# Fitting a nanobody to a Mesorhizobium tail assembly chaperone

An arginine stands out near the C-terminus of this tail assembly chaperone from an unclassified Mesorhizobium, its long, charged side chain following an alanine-rich stretch. A nanobody covering this region was mutated in steps, each made on the current lead, the best design so far. All structures and outcomes described here were predicted by computation, and none was measured.

Target: MKFVLTKEYRYWWPVKIERPDPVNPGKWQVQSYMHEFVGVSEDEAKALNKEIEALSTAEEKRAHEHDLLIKASRNWRDVIDDDKNAVEFTEELLRQALQDTWYRVGLYNAYASSLASPAARKGN

Starting nanobody: QVQLVESGGGLVQAGGSLRLSCAASERIFNIVAMGWFRQAPGKEREFVAAINLVVGSTDYADSVKGRFTISRDNNKNTISLQMNSLKPEDTAVYYCAALTWKLYEGLIKFEWHWGQGTQVTVSS

Folding the sequences together gives this model.
Amino acid sequence: MKFVLTKEYRYWWPVKIERPDPVNPGKWQVQSYMHEFVGVSEDEAKALNKEIEALSTAEEKRAHEHDLLIKASRNWRDVIDDDKNAVEFTEELLRQALQDTWYRVGLYNAYASSLASPAARKGN
Amino acid sequence: QVQLVESGGGLVQAGGSLRLSCAASERIFNIVAMGWFRQAPGKEREFVAAINLVVGSTDYADSVKGRFTISRDNNKNTISLQMNSLKPEDTAVYYCAALTWKLYEGLIKFEWHWGQGTQVTVSS
Repeated sequence: MKFVLTKEYRYWWPVKIERPDPVNPGKWQVQSYMHEFVGVSEDEAKALNKEIEALSTAEEKRAHEHDLLIKASRNWRDVIDDDKNAVEFTEELLRQALQDTWYRVGLYNAYASSLASPAARKGN
Repeated sequence: QVQLVESGGGLVQAGGSLRLSCAASERIFNIVAMGWFRQAPGKEREFVAAINLVVGSTDYADSVKGRFTISRDNNKNTISLQMNSLKPEDTAVYYCAALTWKLYEGLIKFEWHWGQGTQVTVSS
């Protein structure tokens, strides 16, 4: 098919979260859901990084260190709460979830894997 | 920091089979793909097969499609390459490889890490 230049390129991608299993000590469990990413240009990503580096304190930098993932995110599905009710996507909920190291690692891996084209996997 | 350990190489007659295995260091959270490359004497290293560890999709060089199968062990950074219907031209040193990512100036950058290699020799 032909290349389509679009204003906003959106795509769904699986996220796998590895967490300690609360039933089986010393074992890991995998939780998963679908995340909607949007393309972020190199210029946008570099500008965001520059803004974060210009912040005056380490505390301010930590508050914004995951803003790349926030900017690259638009929606999710198959996310539930403790009562098994669907949880609607909001930026605020994503920021809260990113404070959890297991979730944060899973989301970064998903994002990075979505950028690893077949050519990159072949050593290009 | 990434350490890859291959096993399963050896000598086999044409038409035979071998199974290679590779394990990555535990606790490496930023591996998004693993695969196999090979290098015959006097030739450049070439791609054989890869698997995306997040999505599970596989890719193969045309020369091995239908004969080789890459797979991963669940919950581990361990992959295998089942090599069937082996030919003398499959003779090479086979290298396990892992594709990692890191953030650099706000951008996701990828890096391949290589094992030491295991010799596969297919006799007529």

Numbering runs sequentially along each chain, without an antibody scheme. Residues are the nanobody's unless assigned to the target.

## F110→W

F110 in CDR3 lay against target A112, L115 and A116. The tryptophan variant was predicted to bind worse and was dropped. It kept target L115 and A116 but lost A112, suggesting that the larger ring fitted this helical surface less well.

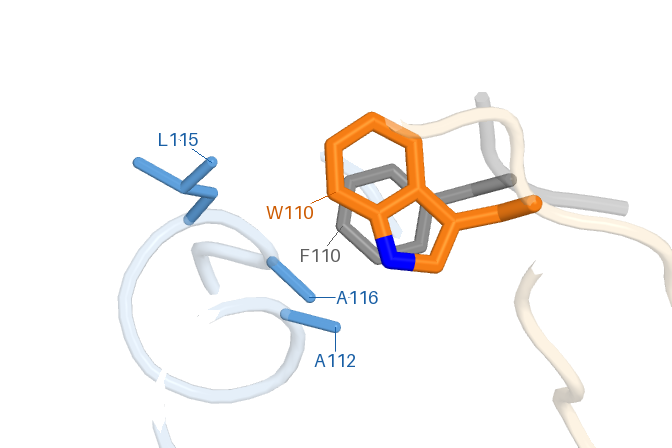
F110→W beside target A112, L115 and A116, with the old side chain gray, the new one orange and target residues blue. Each close-up shows one of several predicted models, with close polar atoms joined by dashes; the description keeps to bonds found in a majority of the models.

## L53→F/E105→Y

L53 in CDR2 grazed target K16, and E105 in CDR3 grazed target K46 and N49. The pair was expected to enhance affinity and gave a new lead.

F53 remained peripheral, whereas Y105 settled against target I52, E53 and K61 and made a backbone hydrogen bond to target N49. Neighbouring Y104 gained hydrogen bonds to target N49 and E53. An aromatic ring covering the nonpolar parts of those side chains offered a plausible explanation, although neither mutation was tested alone.

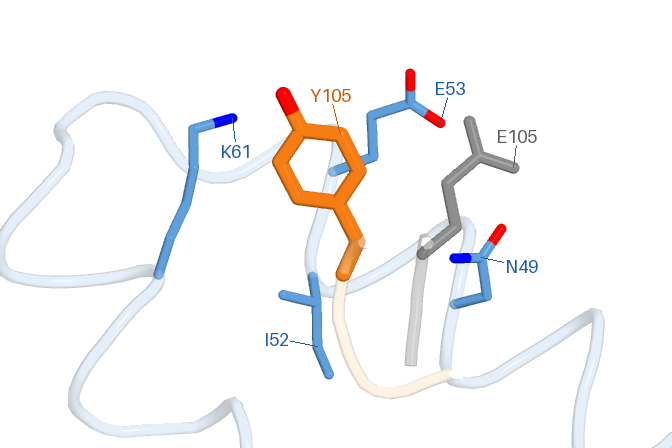
E105→Y with target N49, I52, E53 and K61, the old binder superimposed on the new pose.

## D59→S/Y105→S

D59 in CDR2 formed a salt bridge with target R121, while Y105 covered target I52, E53 and K61. The double serine variant was predicted to bind far worse and was discarded. S59 had no stable partner, S105 only brushed target N49, and Y104 lost its bond to target E53. Serine probably lacked the charge for one role and the bulk for the other.

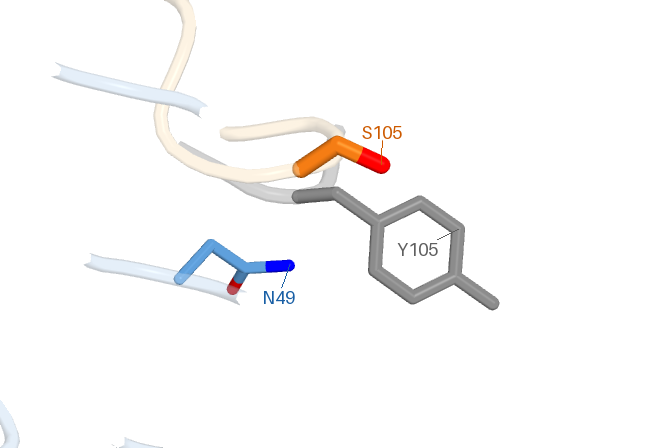
Y105→S with target N49, the old binder superimposed on the new pose.

## V32→F/V55→Y

V32 in CDR1 touched target N109 and S113, and V55 in CDR2 touched target W13 and P14. These mutations were expected to reduce affinity sharply, so the lead stood. No reliable binding arrangement emerged. One or both rings may have been too large for spaces that accommodated valine.

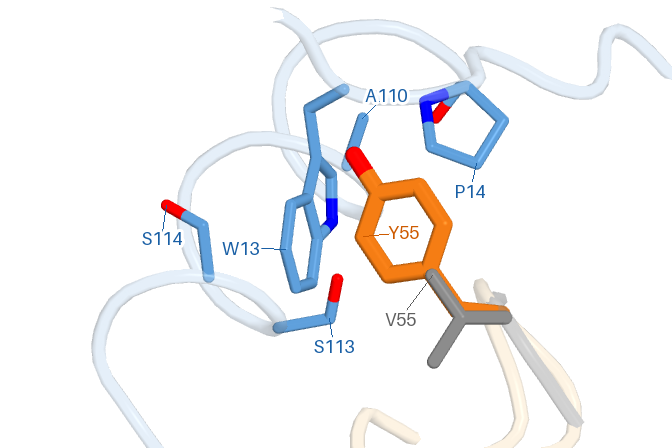
V55→Y placed on the earlier design's pose, near target W13, P14, A110, S113 and S114.

## I31→L

I31 in CDR1 made only glancing contact with target N109. Leucine was predicted to leave binding about the same and was not adopted. It remained equally marginal, and new contacts elsewhere, including a salt bridge from R27 to target E18, brought no evident benefit.

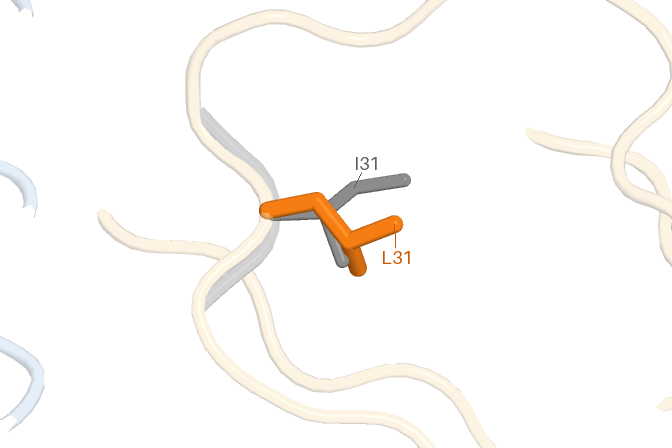
I31→L, with no target residue near enough to be drawn.

## Y105→H/G106→F

In CDR3, Y105 rested on target I52, E53 and K61, while G106 skimmed target I52, E65 and L68. The combination was predicted to diminish binding and was set aside.

H105 hydrogen-bonded to target E53, and F106 took over the tyrosine's former surface, also reaching target E65. However, Y104 lost its bonds to target N49 and E53. Supplying the ring from the next position may have disturbed the loop.

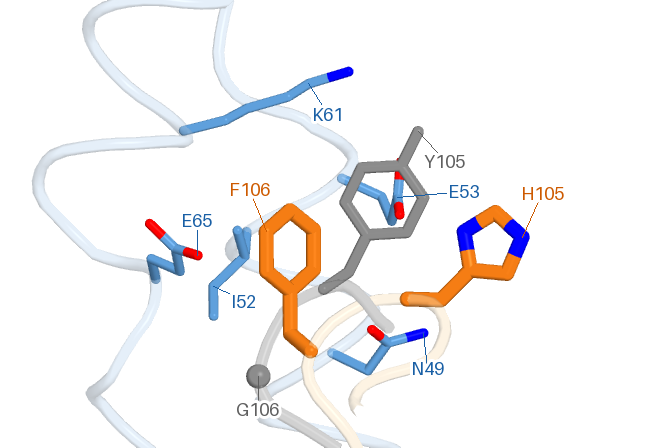
Y105→H/G106→F with target N49, I52, E53, K61 and E65.

## L103→I/I108→S

L103 and I108 in CDR3 both met target Y108, and I108 also touched target Y111 and A112. The mutations were expected to hurt severely and were rejected. The variant could not be placed with confidence. Serine plausibly removed hydrophobic packing, though isoleucine's different branching could also have contributed.

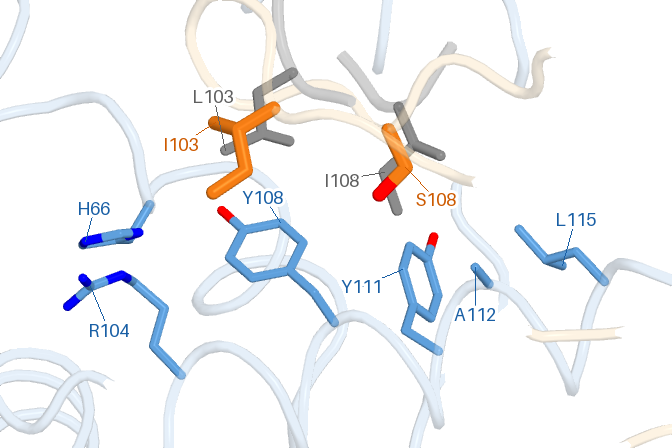
L103→I/I108→S near target H66, Y108, Y111, A112 and L115.

## W112→T

W112 in CDR3 lay against target A120, G123 and N124. Threonine was predicted to boost binding, and this variant became the current lead. T112 touched target G123 and N124 and hydrogen-bonded to their backbone. A small polar side chain apparently suited the exposed chain end better than a bulky indole.

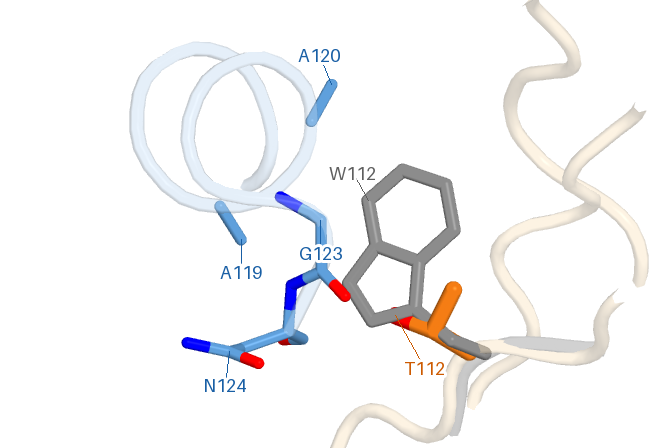
W112→T with target A119, A120, G123 and N124.

## I31→L/F53→L

I31 in CDR1 and F53 in CDR2 sat at the margins, brushing target N109 and K16 respectively. With leucine at both, restoring the original residue at 53, the design was predicted to bind better and took the lead.

Both leucines stayed marginal. Elsewhere, L99 gained contact with target A119 and A120, and R27 paired with target E18. That salt bridge had also accompanied I31→L alone without benefit, so the contacts did not clearly explain the gain.

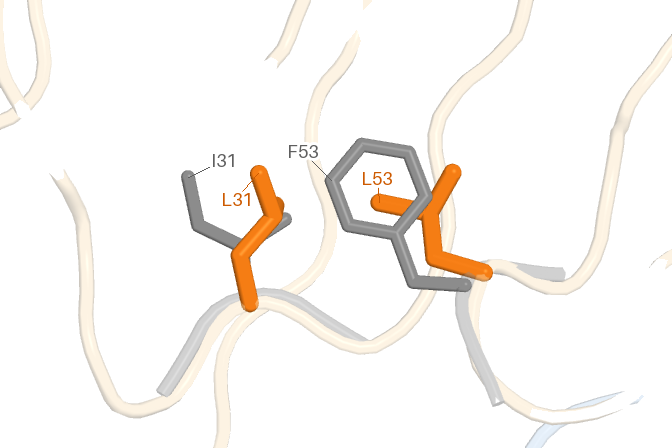
I31→L/F53→L, with no target residue within drawing distance.

## F29→L/G106→L

F29 in CDR1 touched target V105 and made a backbone hydrogen bond to target N109, while G106 lightly met target I52, E65 and L68. The pair was expected to reduce affinity greatly and was not kept.

L29 preserved both interactions, and L106 pressed against target L48, N49, I52 and L68. Farther away, F37, F47 and N52 lost contacts with target G123, R121 and S113 respectively. Filling the space beside the glycine may have shifted the binder, although a cost from losing the F29 ring could not be excluded.

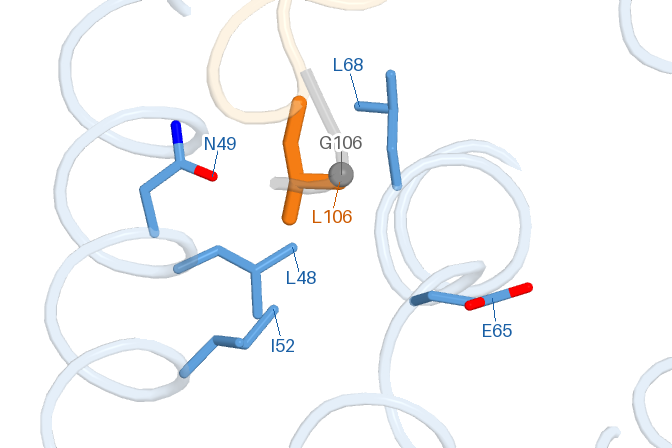
G106→L with target L48, N49, I52, E65 and L68.

## L99→F

L99 in CDR3 rested on target A119 and A120. Phenylalanine was expected to hurt, leaving the lead unchanged. The ring met target P118 and R121 instead, while framework residues F37 and F47 lost target G123 and R121 respectively. The extra bulk seemed to rearrange packing around the target's tail.

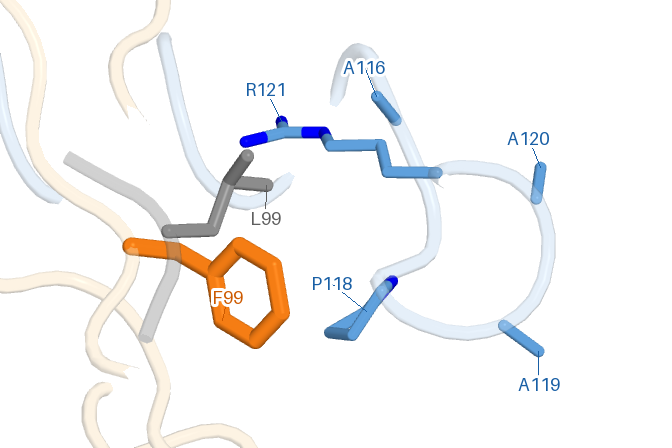
L99→F with target A116, P118, A119, A120 and R121.

## V54→F

V54 in CDR2 touched target S113 and made a backbone hydrogen bond to target K16. The mutant was predicted to bind worse and was dropped. F54 kept both interactions and added packing against target K16, N109 and A110. These contacts did not explain the decline, though crowding was possible.

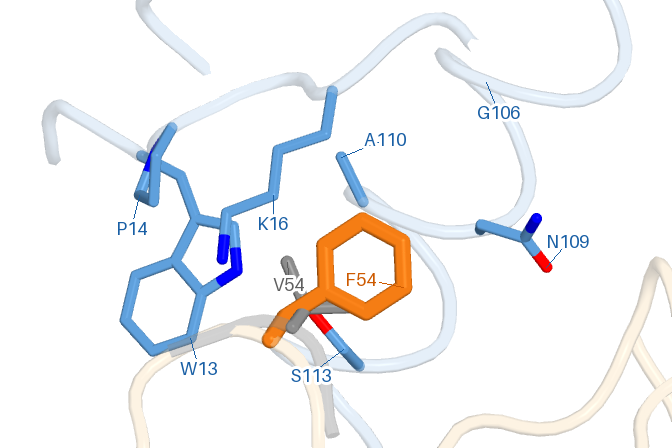
V54→F among target residues including K16, N109, A110 and S113.

## L103→W

L103 in CDR3 leaned on target Y108. Tryptophan was predicted to diminish binding greatly, and the current lead was retained. W103 still touched target Y108 and added a hydrogen bond to the backbone of target E65. No lost contact accounted for the result, but the indole may have strained a site sized for leucine.

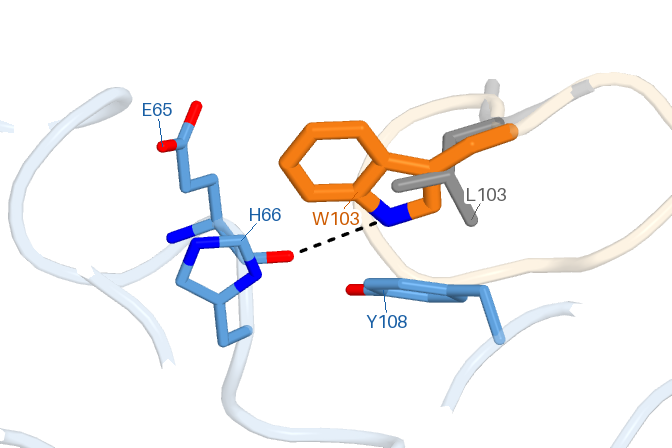
L103→W with target E65, H66 and Y108.

## D59→S/W101→Y

D59 paired with target R121, while W101 in CDR3 lay on target Y108 and A112 and hydrogen-bonded to target N109. This variant was predicted to bind far worse and was discarded.

Y101 retained those partners and added a bond to the backbone of target N109. S59 merely grazed target P118, and target R121 lost both the salt bridge and its contact with F47. Both steps containing D59→S had fared badly, pointing to the lost charge without isolating it.

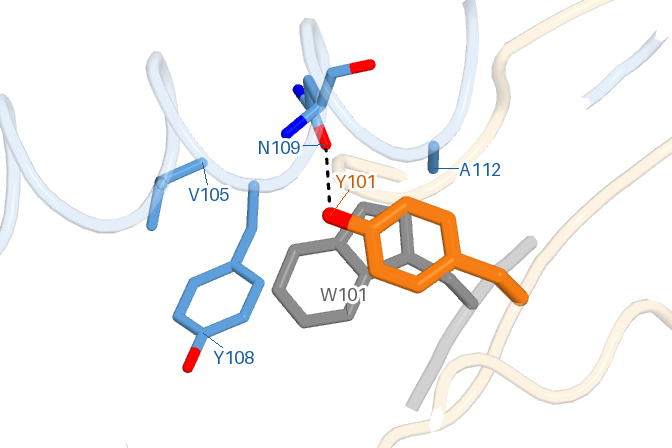
W101→Y with target V105, Y108, N109 and A112.

## L99→E/W101→F

L99 covered target A119 and A120, and W101 engaged target Y108, N109 and A112. The mutations were expected to reduce affinity steeply and were rejected. No dependable model of the complex resulted. Placing a charge against alanines, removing the indole's hydrogen-bond donor, or both could have been responsible.

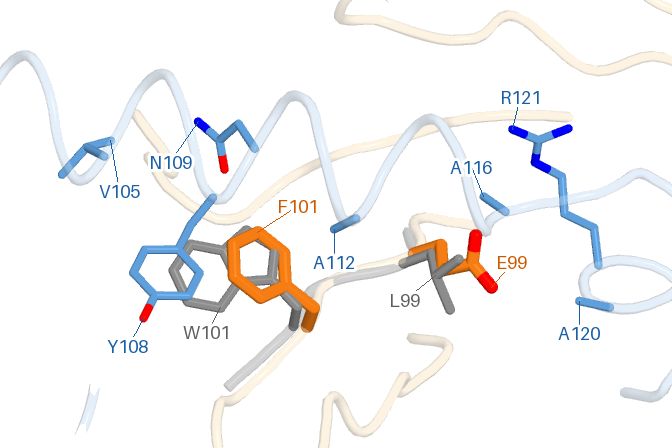
L99→E/W101→F near target Y108, N109, A112, A120 and R121.

## L107→Y

L107 in CDR3 touched target N49. Tyrosine was predicted to diminish binding and was not carried forward. It kept that contact and reached target A45 as well, leaving no obvious reason for the loss.

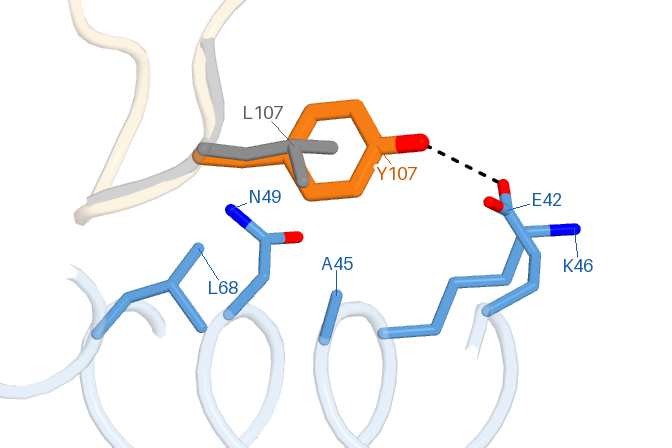
L107→Y with target E42, A45, K46, N49 and L68.

## The final design: I31→L/E105→Y/W112→T

The best design was the lead established by I31→L/F53→L. It was predicted to bind far better than the starting nanobody, with a confidently modelled interface.

Final nanobody: QVQLVESGGGLVQAGGSLRLSCAASERIFNLVAMGWFRQAPGKEREFVAAINLVVGSTDYADSVKGRFTISRDNNKNTISLQMNSLKPEDTAVYYCAALTWKLYYGLIKFETHWGQGTQVTVSS

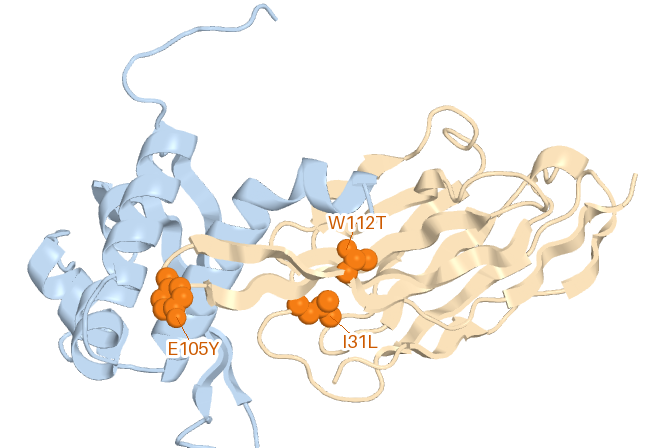
The final complex, with the target pale blue, the binder pale orange and side chains that differ from the start shown as orange spheres.

## What this target wants from a binder

The predictions favored a hydrophobic CDR3 face, formed by W101, L103, I108 and F110, against the target's helical surface around Y108, A112 and L115, with W101 hydrogen-bonding to target N109. Compact valines at 32, 54 and 55 flanked it. Tyrosines at 104 and 105 supplied hydrogen bonds and packing along the target helix bearing N49, I52 and E53.

At the target's tail, the favored arrangement placed acidic D59 and aromatic F37 and F47 around target R121, leucine at 99 against the alanines, and a small polar threonine at 112 beside the chain end.

The predictions argued against enlarging positions 54, 99, 103, 107 or 110 with bulkier rings, even when contacts were added. Paired mutations suggested, less firmly, avoiding bulk at 32, 55 and 106, charge at 99, replacement of W101, and serine at 59, 105 or 108.